The target was the flagellar protein FliJ from Parahaliea, or possibly one domain of it. Its binding site was a helical surface where aromatic and aliphatic side chains lay among charged and polar ones, and the binder was an 88-residue minibinder.

Target sequence: MNGPLNTLIELAQKTCDSAGRNLAEEHQRSVQASDQLAALRQYRSEYAERMQAALRSGTDAATLANFRAFLQSLDQAIERARTGAEQQEKRVEGSRQQWRQERQRLSSFDTLANRQNQREQQQDRRRELLQNDEFTSNHSARLRLQAEQAEL

Starting binder sequence: MSERLRIYEEVLKELARRRGLDPEEMSPRELMDFAFRLAREREEEVKEVLRRRGFYPSASPPGLVLAAVLRAQGGSPEEIDEIFEKFE

Predicted starting complex, target first:
Amino acid sequence: MNGPLNTLIELAQKTCDSAGRNLAEEHQRSVQASDQLAALRQYRSEYAERMQAALRSGTDAATLANFRAFLQSLDQAIERARTGAEQQEKRVEGSRQQWRQERQRLSSFDTLANRQNQREQQQDRRRELLQNDEFTSNHSARLRLQAEQAEL
Amino acid sequence: MSERLRIYEEVLKELARRRGLDPEEMSPRELMDFAFRLAREREEEVKEVLRRRGFYPSASPPGLVLAAVLRAQGGSPEEIDEIFEKFE
């Protein structure tokens, strides 16, 4: 096996593995961001129902104003979470593209290594056949000489 | 960090300890999930503890939830204080 090509494959494998770990980390962050957004939206829905129930039962102006102020603040937090999840998805896609590039580079090196191994194996077989032919030829010549001497 | 934010965090930690949880070992995400449960199931307990600390939220008892959410989003105390200055 060619030592320099093996070194390149080892380095490409390490780079590909690192890109894969980074992709996994970014995807985990994306899942966490999506879950947080869903929890906020659920809580917002529940709180809005409480406000509507308070309106139907009758409530004072100060209490209603506080319901509205909280919903506005919660909507701001929801918008921050939505924007953050969107940005996190972009980071996942960038990490996926980097991983694909490193995987393709590794595949290219593997292809070259296989071609090199095939050529080396063919050369080894050819050398072995030549050595065997030389041995067989010398052995056969020795046997023929012995057989000729036995006939007189 | 504002007095309001400190009170919200202290109350959240106190309520966690009442249930046998260790708030110092809880992540910001775990604290947020806990805050959601408190707001849904134990609103009057939350109000009582806040009142004992001299904090009288009108119809804004979910301020504790908002603080926990903003912390889980990675907000700094300064960023959170700015939001609470708009939110009474």

All structures and changes in binding described here were computed, not measured.

At the start, the binder's second helix laid Met32 against target Gln36 and Phe36 against target Ala39, Leu40 and Tyr43. Binder Arg40 and Glu43 formed salt bridges with target Glu46 and Arg50, respectively. The binder's fourth helix covered target Leu40, Tyr43, Tyr47 and Phe70, and its fifth placed Phe87 on target Ala69 and Phe70. Every mutation was made in the binder, and each design was built on and compared with the best one so far, called the reference.

The first design combined Arg29Phe with Leu66Glu and was inferior by the score. Binder Arg29 had only grazed the target, whereas Leu66 had rested on target Phe70. A carboxylate may have been a poor partner for that ring, but the mutant could not be placed reliably, and neither mutation was tested alone.

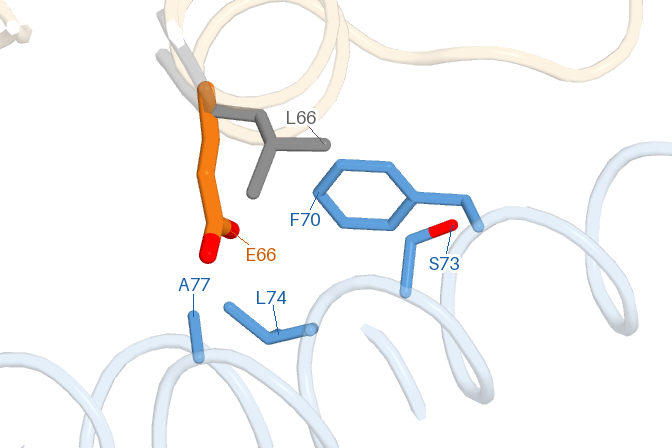
Leu66Glu is overlaid on the reference pose near target Phe70 and Ser73, with the old side chain gray, the new one orange and target residues blue. The close-ups each come from a single predicted structure, whose polar contacts are dashed; only those that persist from model to model count as bonds in the text.

With Met32Asp, Phe36Ile and Ser58Thr, predicted affinity fell. Binder Met32 and Phe36 had covered the target from Gln36 to Tyr43, while Ser58 sat in a loop without a lasting contact. No dependable binding mode emerged, so lost hydrophobic coverage was only a plausible explanation.

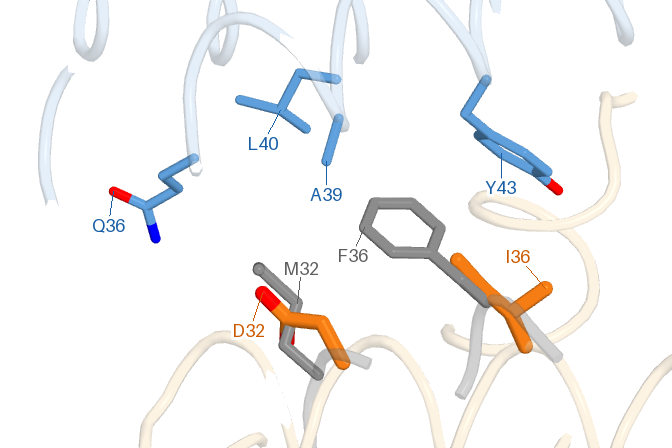
Phe36Ile and Met32Asp are overlaid on the reference pose beside target Gln36, Ala39, Leu40 and Tyr43.

Arg40Met, Ser58Pro and Phe87Tyr gave a design superior by the score, which became the reference. Binder Met40 gave up the arginine's salt bridge to target Glu46 but lay against Glu46, Tyr47 and Arg50. A flexible, neutral chain may have suited this spot between opposite charges. Binder Tyr87 moved from target Ala69 and Phe70 to Gln72, Ser73 and Gln76, hydrogen bonding to the last, while binder Pro58 made no persistent contact. The whole binder also shifted, bringing its Met32 onto target Leu40 and taking its Pro62 off target Tyr47, so no single mutation could be credited.

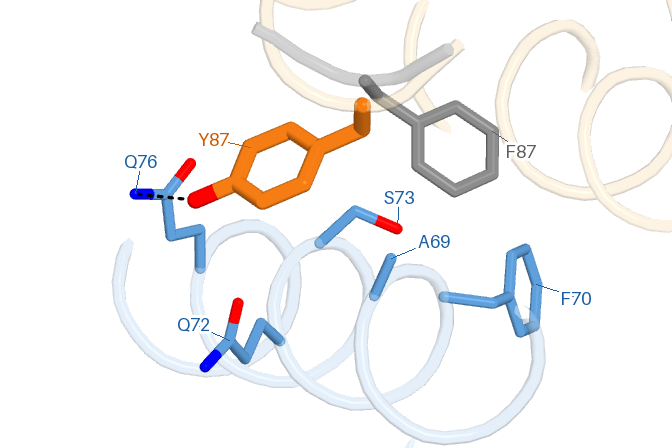
Phe87Tyr is shown with target Ala69, Phe70, Gln72, Ser73 and Gln76.

Predicted affinity fell sharply with Asp33Gln, Pro62Leu and Val65Ile. In the reference, binder Asp33 hydrogen bonded to target Tyr43, and Pro62 and Val65 on the binder's fourth helix touched target Phe70. All three replacements were larger and may have disturbed a close fit, although their own contacts could not be established.

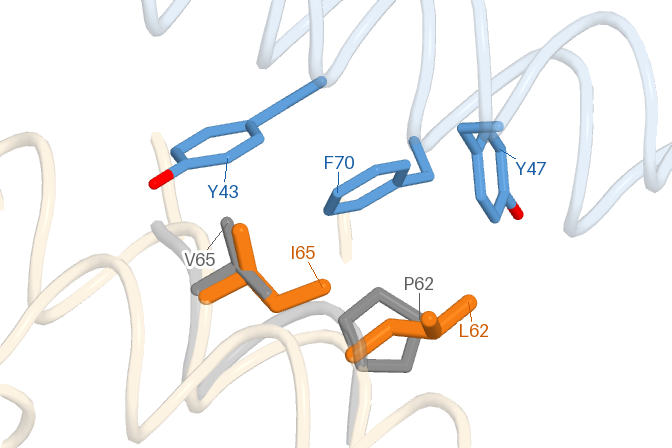
Pro62Leu and Val65Ile appear beside target Tyr43, Tyr47 and Phe70.

The design carrying Leu66Val and Gln73Ile was far inferior by the score. Binder Leu66 had lain against target Ser73, and binder Gln73 had hydrogen bonded to target Arg80 and the backbone of Ala77. The mutant's placement was uncertain, but an isoleucine side chain cannot make those bonds, which may have contributed.

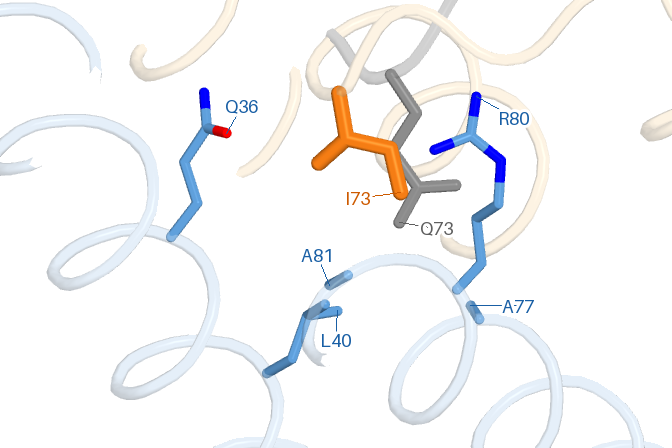
Gln73Ile is shown among target Gln36, Leu40, Ala77, Arg80 and Ala81.

Arg29Glu together with Leu66Phe produced a large fall in predicted affinity. The original residues had contacted target Ala39 and Ser73, respectively. Either the reversed charge or a bulky ring near the small serine could have been responsible, and no trustworthy complex was available to distinguish them.

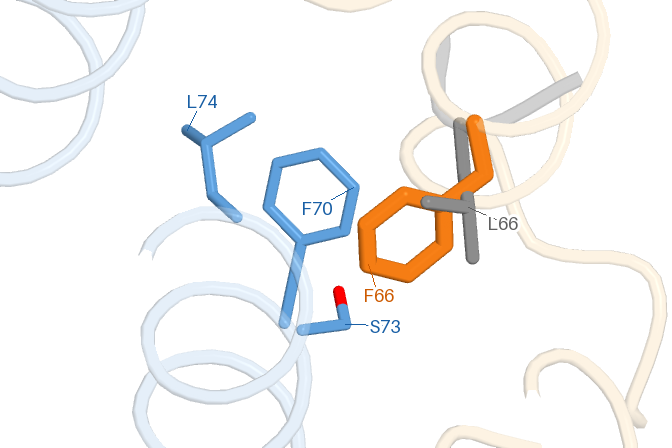
Leu66Phe is superimposed on the reference pose near target Phe70, Ser73 and Leu74.

Pairing Glu43Gly with Leu66Ile left the binder far inferior by the score. Glycine removed the salt bridge to target Arg50 and may have loosened the binder's third helix, while isoleucine reshaped the side chain that had met target Ser73. Where this mutant sat remained unclear.

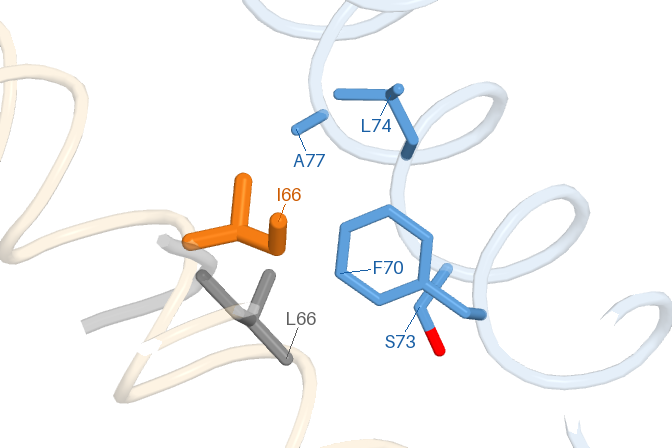
Leu66Ile appears with target Phe70, Ser73, Leu74 and Ala77.

When Glu43Arg and Ala72Met were introduced, predicted affinity fell steeply. The first put a positive charge where the binder had paired with target Arg50, and the second enlarged a residue that had only brushed target Gln36. Repulsion between the arginines was a reasonable inference, though no reliable structure confirmed it.

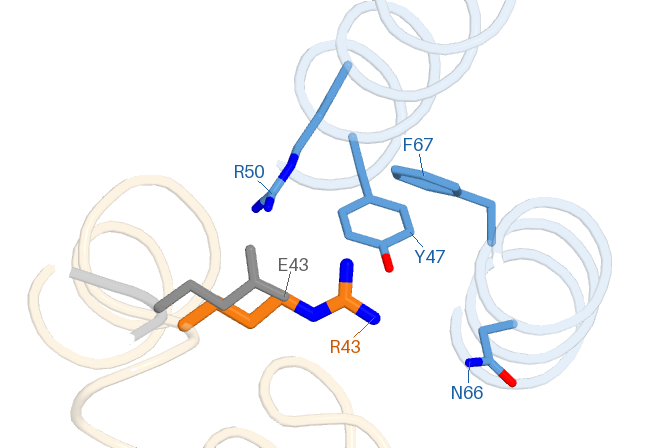
Glu43Arg is overlaid on the reference pose with target Tyr47, Arg50, Asn66 and Phe67.

Asp33Ile, Glu43Asp and Pro62Ile made a design far inferior by the score. They removed the polar side chain bonded to target Tyr43, shortened the acid reaching target Arg50 and replaced the proline on target Phe70. The new contacts were unresolved, and the combination left open whether aspartate alone could have served at binder position 43.

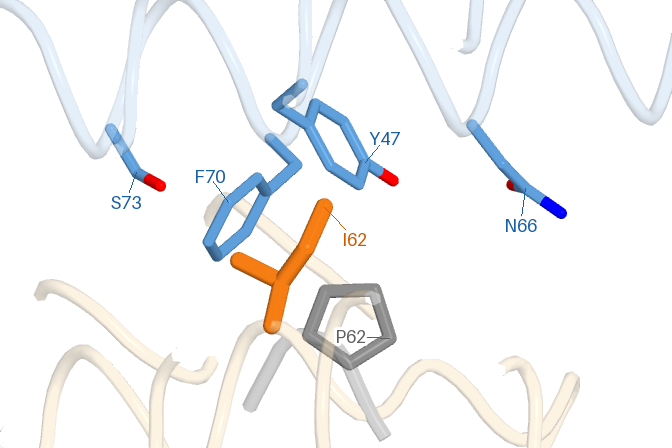
Pro62Ile is superimposed on the reference pose near target Tyr47, Asn66, Phe70 and Ser73.

For Met32Lys, Leu66Val and Lys86Glu, the fall in predicted affinity was large. Binder Met32 had nestled against target Gln36, Leu40 and Tyr43, a partly hydrophobic patch where lysine's charge would probably be costly to bury. Binder Leu66 had met target Ser73, and binder Lys86 had scarcely reached target Gln76. Without a credible placement, the loss could not be apportioned.

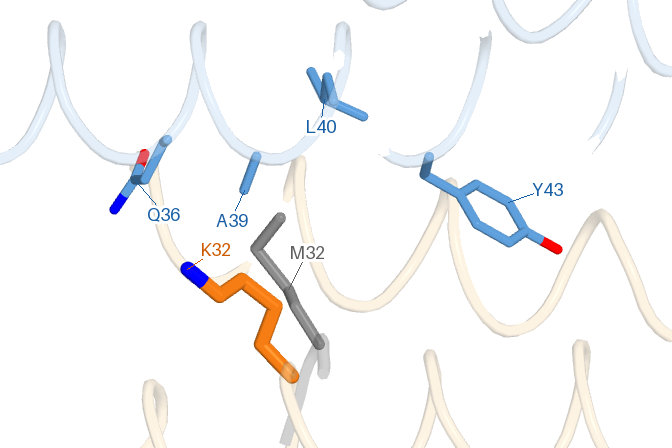
Met32Lys is shown against target Gln36, Ala39, Leu40 and Tyr43.

Arg37Ala alone was inferior by the score. Arg37, on the binder's second helix, had formed a salt bridge with target Glu46, which alanine could not supply. Although the mutant's orientation was uncertain, this single change suggested that the charge pair was useful.

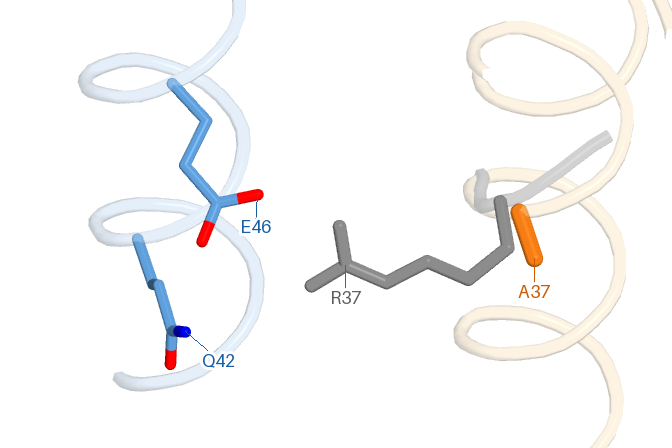
Arg37Ala appears beside target Gln42 and Glu46.

With Glu43Leu as the only mutation, predicted affinity fell. Leucine has roughly glutamate's size and also favors helices, but it cannot pair with target Arg50. That pointed to the missing negative charge as the likely cause, though no firm geometry was obtained.

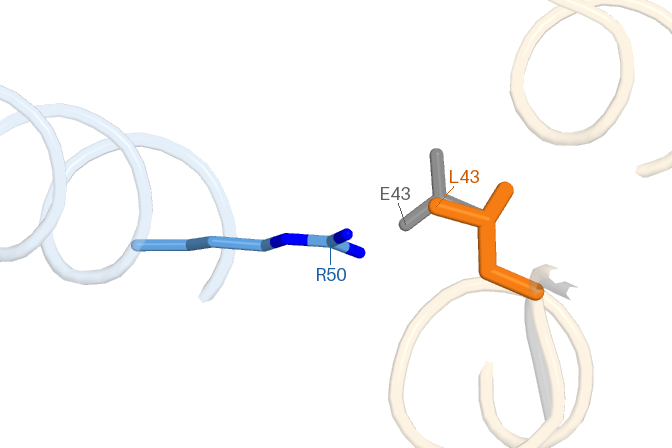
Glu43Leu is overlaid on the reference pose next to target Arg50.

Glu43Arg with Ala72Thr was far inferior by the score. Threonine was a smaller addition near target Gln36 than the earlier methionine, yet again no convincing complex emerged. The shared charge reversal opposite target Arg50 was the simplest explanation for both results.

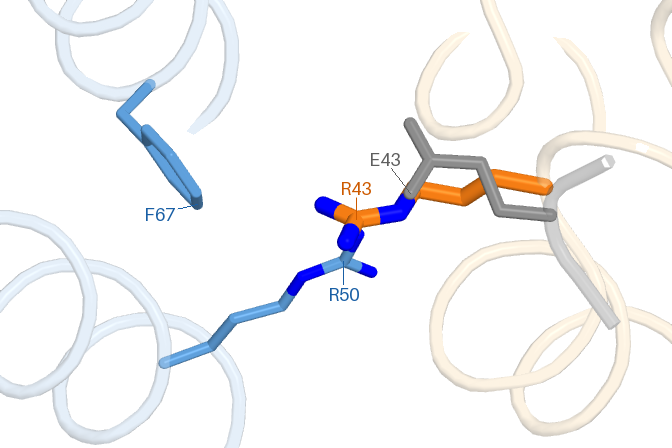
Glu43Arg is superimposed on the reference pose near target Arg50 and Phe67.

With Ala59Gly and Pro62Glu, predicted affinity rose sharply, and both were carried into the new reference. Binder Pro62 had touched only target Phe70, whereas Glu62 lay against both Tyr47 and Phe70. Glutamate's methylene groups can rest on aromatic rings while its tip stays available to polar partners, which may have set it apart from the leucine and isoleucine tried there. Binder position 59 made no stable contact before or after, but glycine could have helped by changing the loop. Some contacts lapsed, including binder Arg29 with target Ala39 and binder Tyr87 with target Gln72.

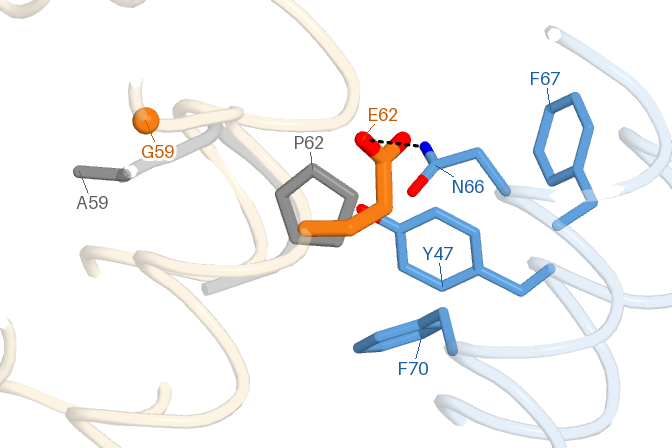
Pro62Glu and Ala59Gly are shown with target Tyr47, Asn66, Phe67 and Phe70.

Met40Phe and Glu79Asp yielded a design far inferior by the score. Binder Phe40 still touched target Glu46 and Tyr47 but lost methionine's packing and backbone hydrogen bond with target Arg50. Nearby, binder Asp33 lost its backbone hydrogen bond with target Tyr43, and binder Phe36 left target Glu46. Since binder position 79 had no regular contact in either form, the rigid ring was the likelier cause.

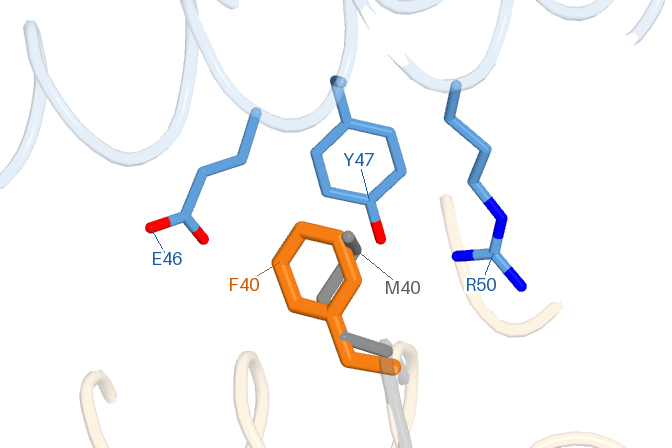
Met40Phe appears against target Glu46, Tyr47 and Arg50.

Ala72Val alone was superior by the score and was kept in the reference. On the binder's fourth helix, alanine had made a backbone hydrogen bond with target Gln36, and valine packed against that residue instead. The modest gain in nonpolar surface apparently outweighed the loss of that bond and of the contact between binder Leu66 and target Ser73.

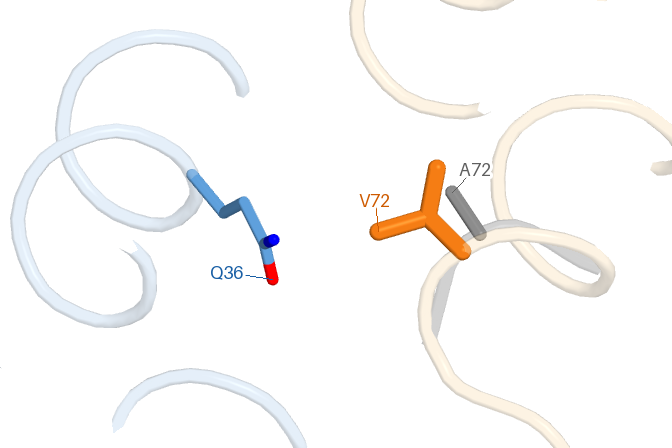
Ala72Val is shown beside target Gln36.

After Arg37Tyr and Glu62Val, predicted affinity fell a long way. In the reference, binder Arg37 paired with target Glu46, and binder Glu62 by now hydrogen bonded to target Tyr47 as well as lying against it and Phe70. The mutant could not be positioned with confidence, but losing both polar interactions was a plausible cause.

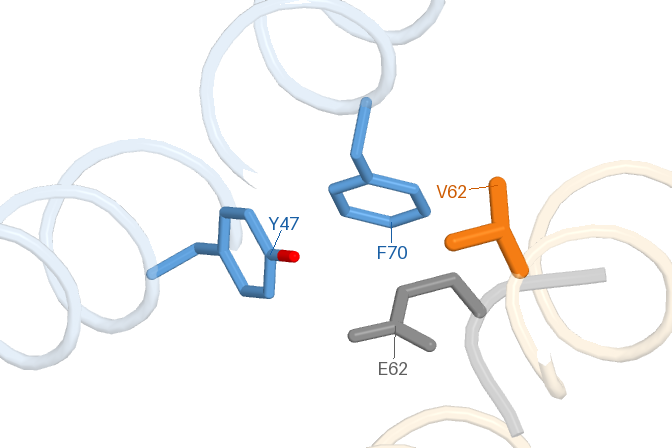
Glu62Val appears with target Tyr47 and Phe70.

The combination of Phe36Ile and Met40Ser was far inferior by the score. Binder Ile36 kept target Tyr43 but lost Glu46, and binder Ser40 held none of methionine's contacts. Binder Met32 and Asp33 also disengaged from target Tyr43. New contacts, including binder Val65 with target Tyr43, evidently did not compensate for the smaller side chains on the second helix.

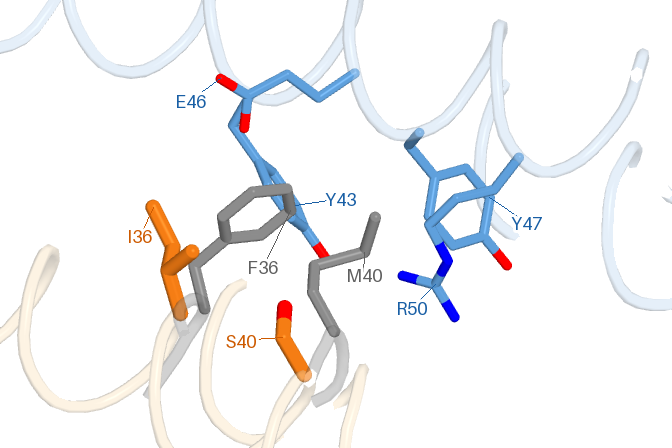
Met40Ser and Phe36Ile are shown with target Tyr43, Glu46, Tyr47 and Arg50.

The best design carried Arg40Met, Ser58Pro, Ala59Gly, Pro62Glu, Ala72Val and Phe87Tyr. It was far superior to the start by the score, and its interface was predicted with confidence.

Final binder sequence: MSERLRIYEEVLKELARRRGLDPEEMSPRELMDFAFRLAMEREEEVKEVLRRRGFYPPGSPEGLVLAAVLRVQGGSPEEIDEIFEKYE

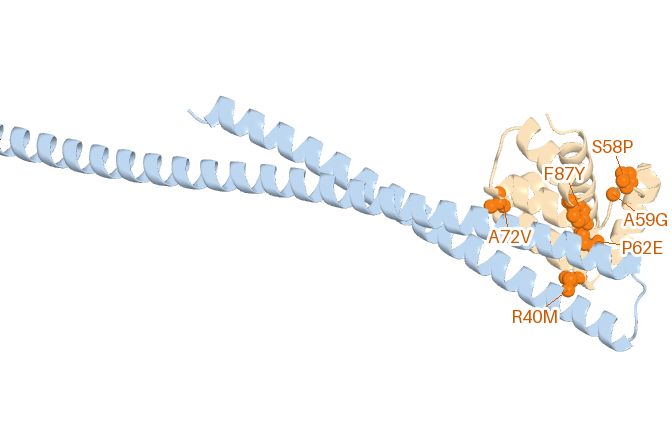
The whole final complex shows the target in pale blue and the binder in pale orange, with side chains that differ from the start as orange spheres.

The predictions favored a binder with nonpolar packing flanked by matched polar partners. On its second helix, that meant Met32 on target Leu40 and Tyr43, aromatic Phe36 on target Tyr43 and Glu46, and a long, flexible Met40 across target Glu46, Tyr47 and Arg50. Compact valines at binder positions 65, 69 and 72 covered target Phe70, Leu40 and Gln36, respectively, and binder Tyr87 ended up on target Ala69 and Phe70. Single mutations supported a positive Arg37 opposite target Glu46 and a negative Glu43 opposite target Arg50. Evidence from combined mutations favored hydrogen-bonding side chains elsewhere: binder Asp33 for target Tyr43, binder Glu62 for target Tyr47, and binder Gln73 for target Ala77 and Arg80.

The predictions disfavored removing either salt bridge and, less directly, reversing the charge at binder position 43, placing a charge at 32, using isoleucine at 36, putting a ring or a very short side chain at 40, or making 33, 62 or 73 purely hydrophobic. Every design that replaced binder Leu66 was also inferior by the score, although each carried other mutations and Leu66 had no steady contact in the final complex.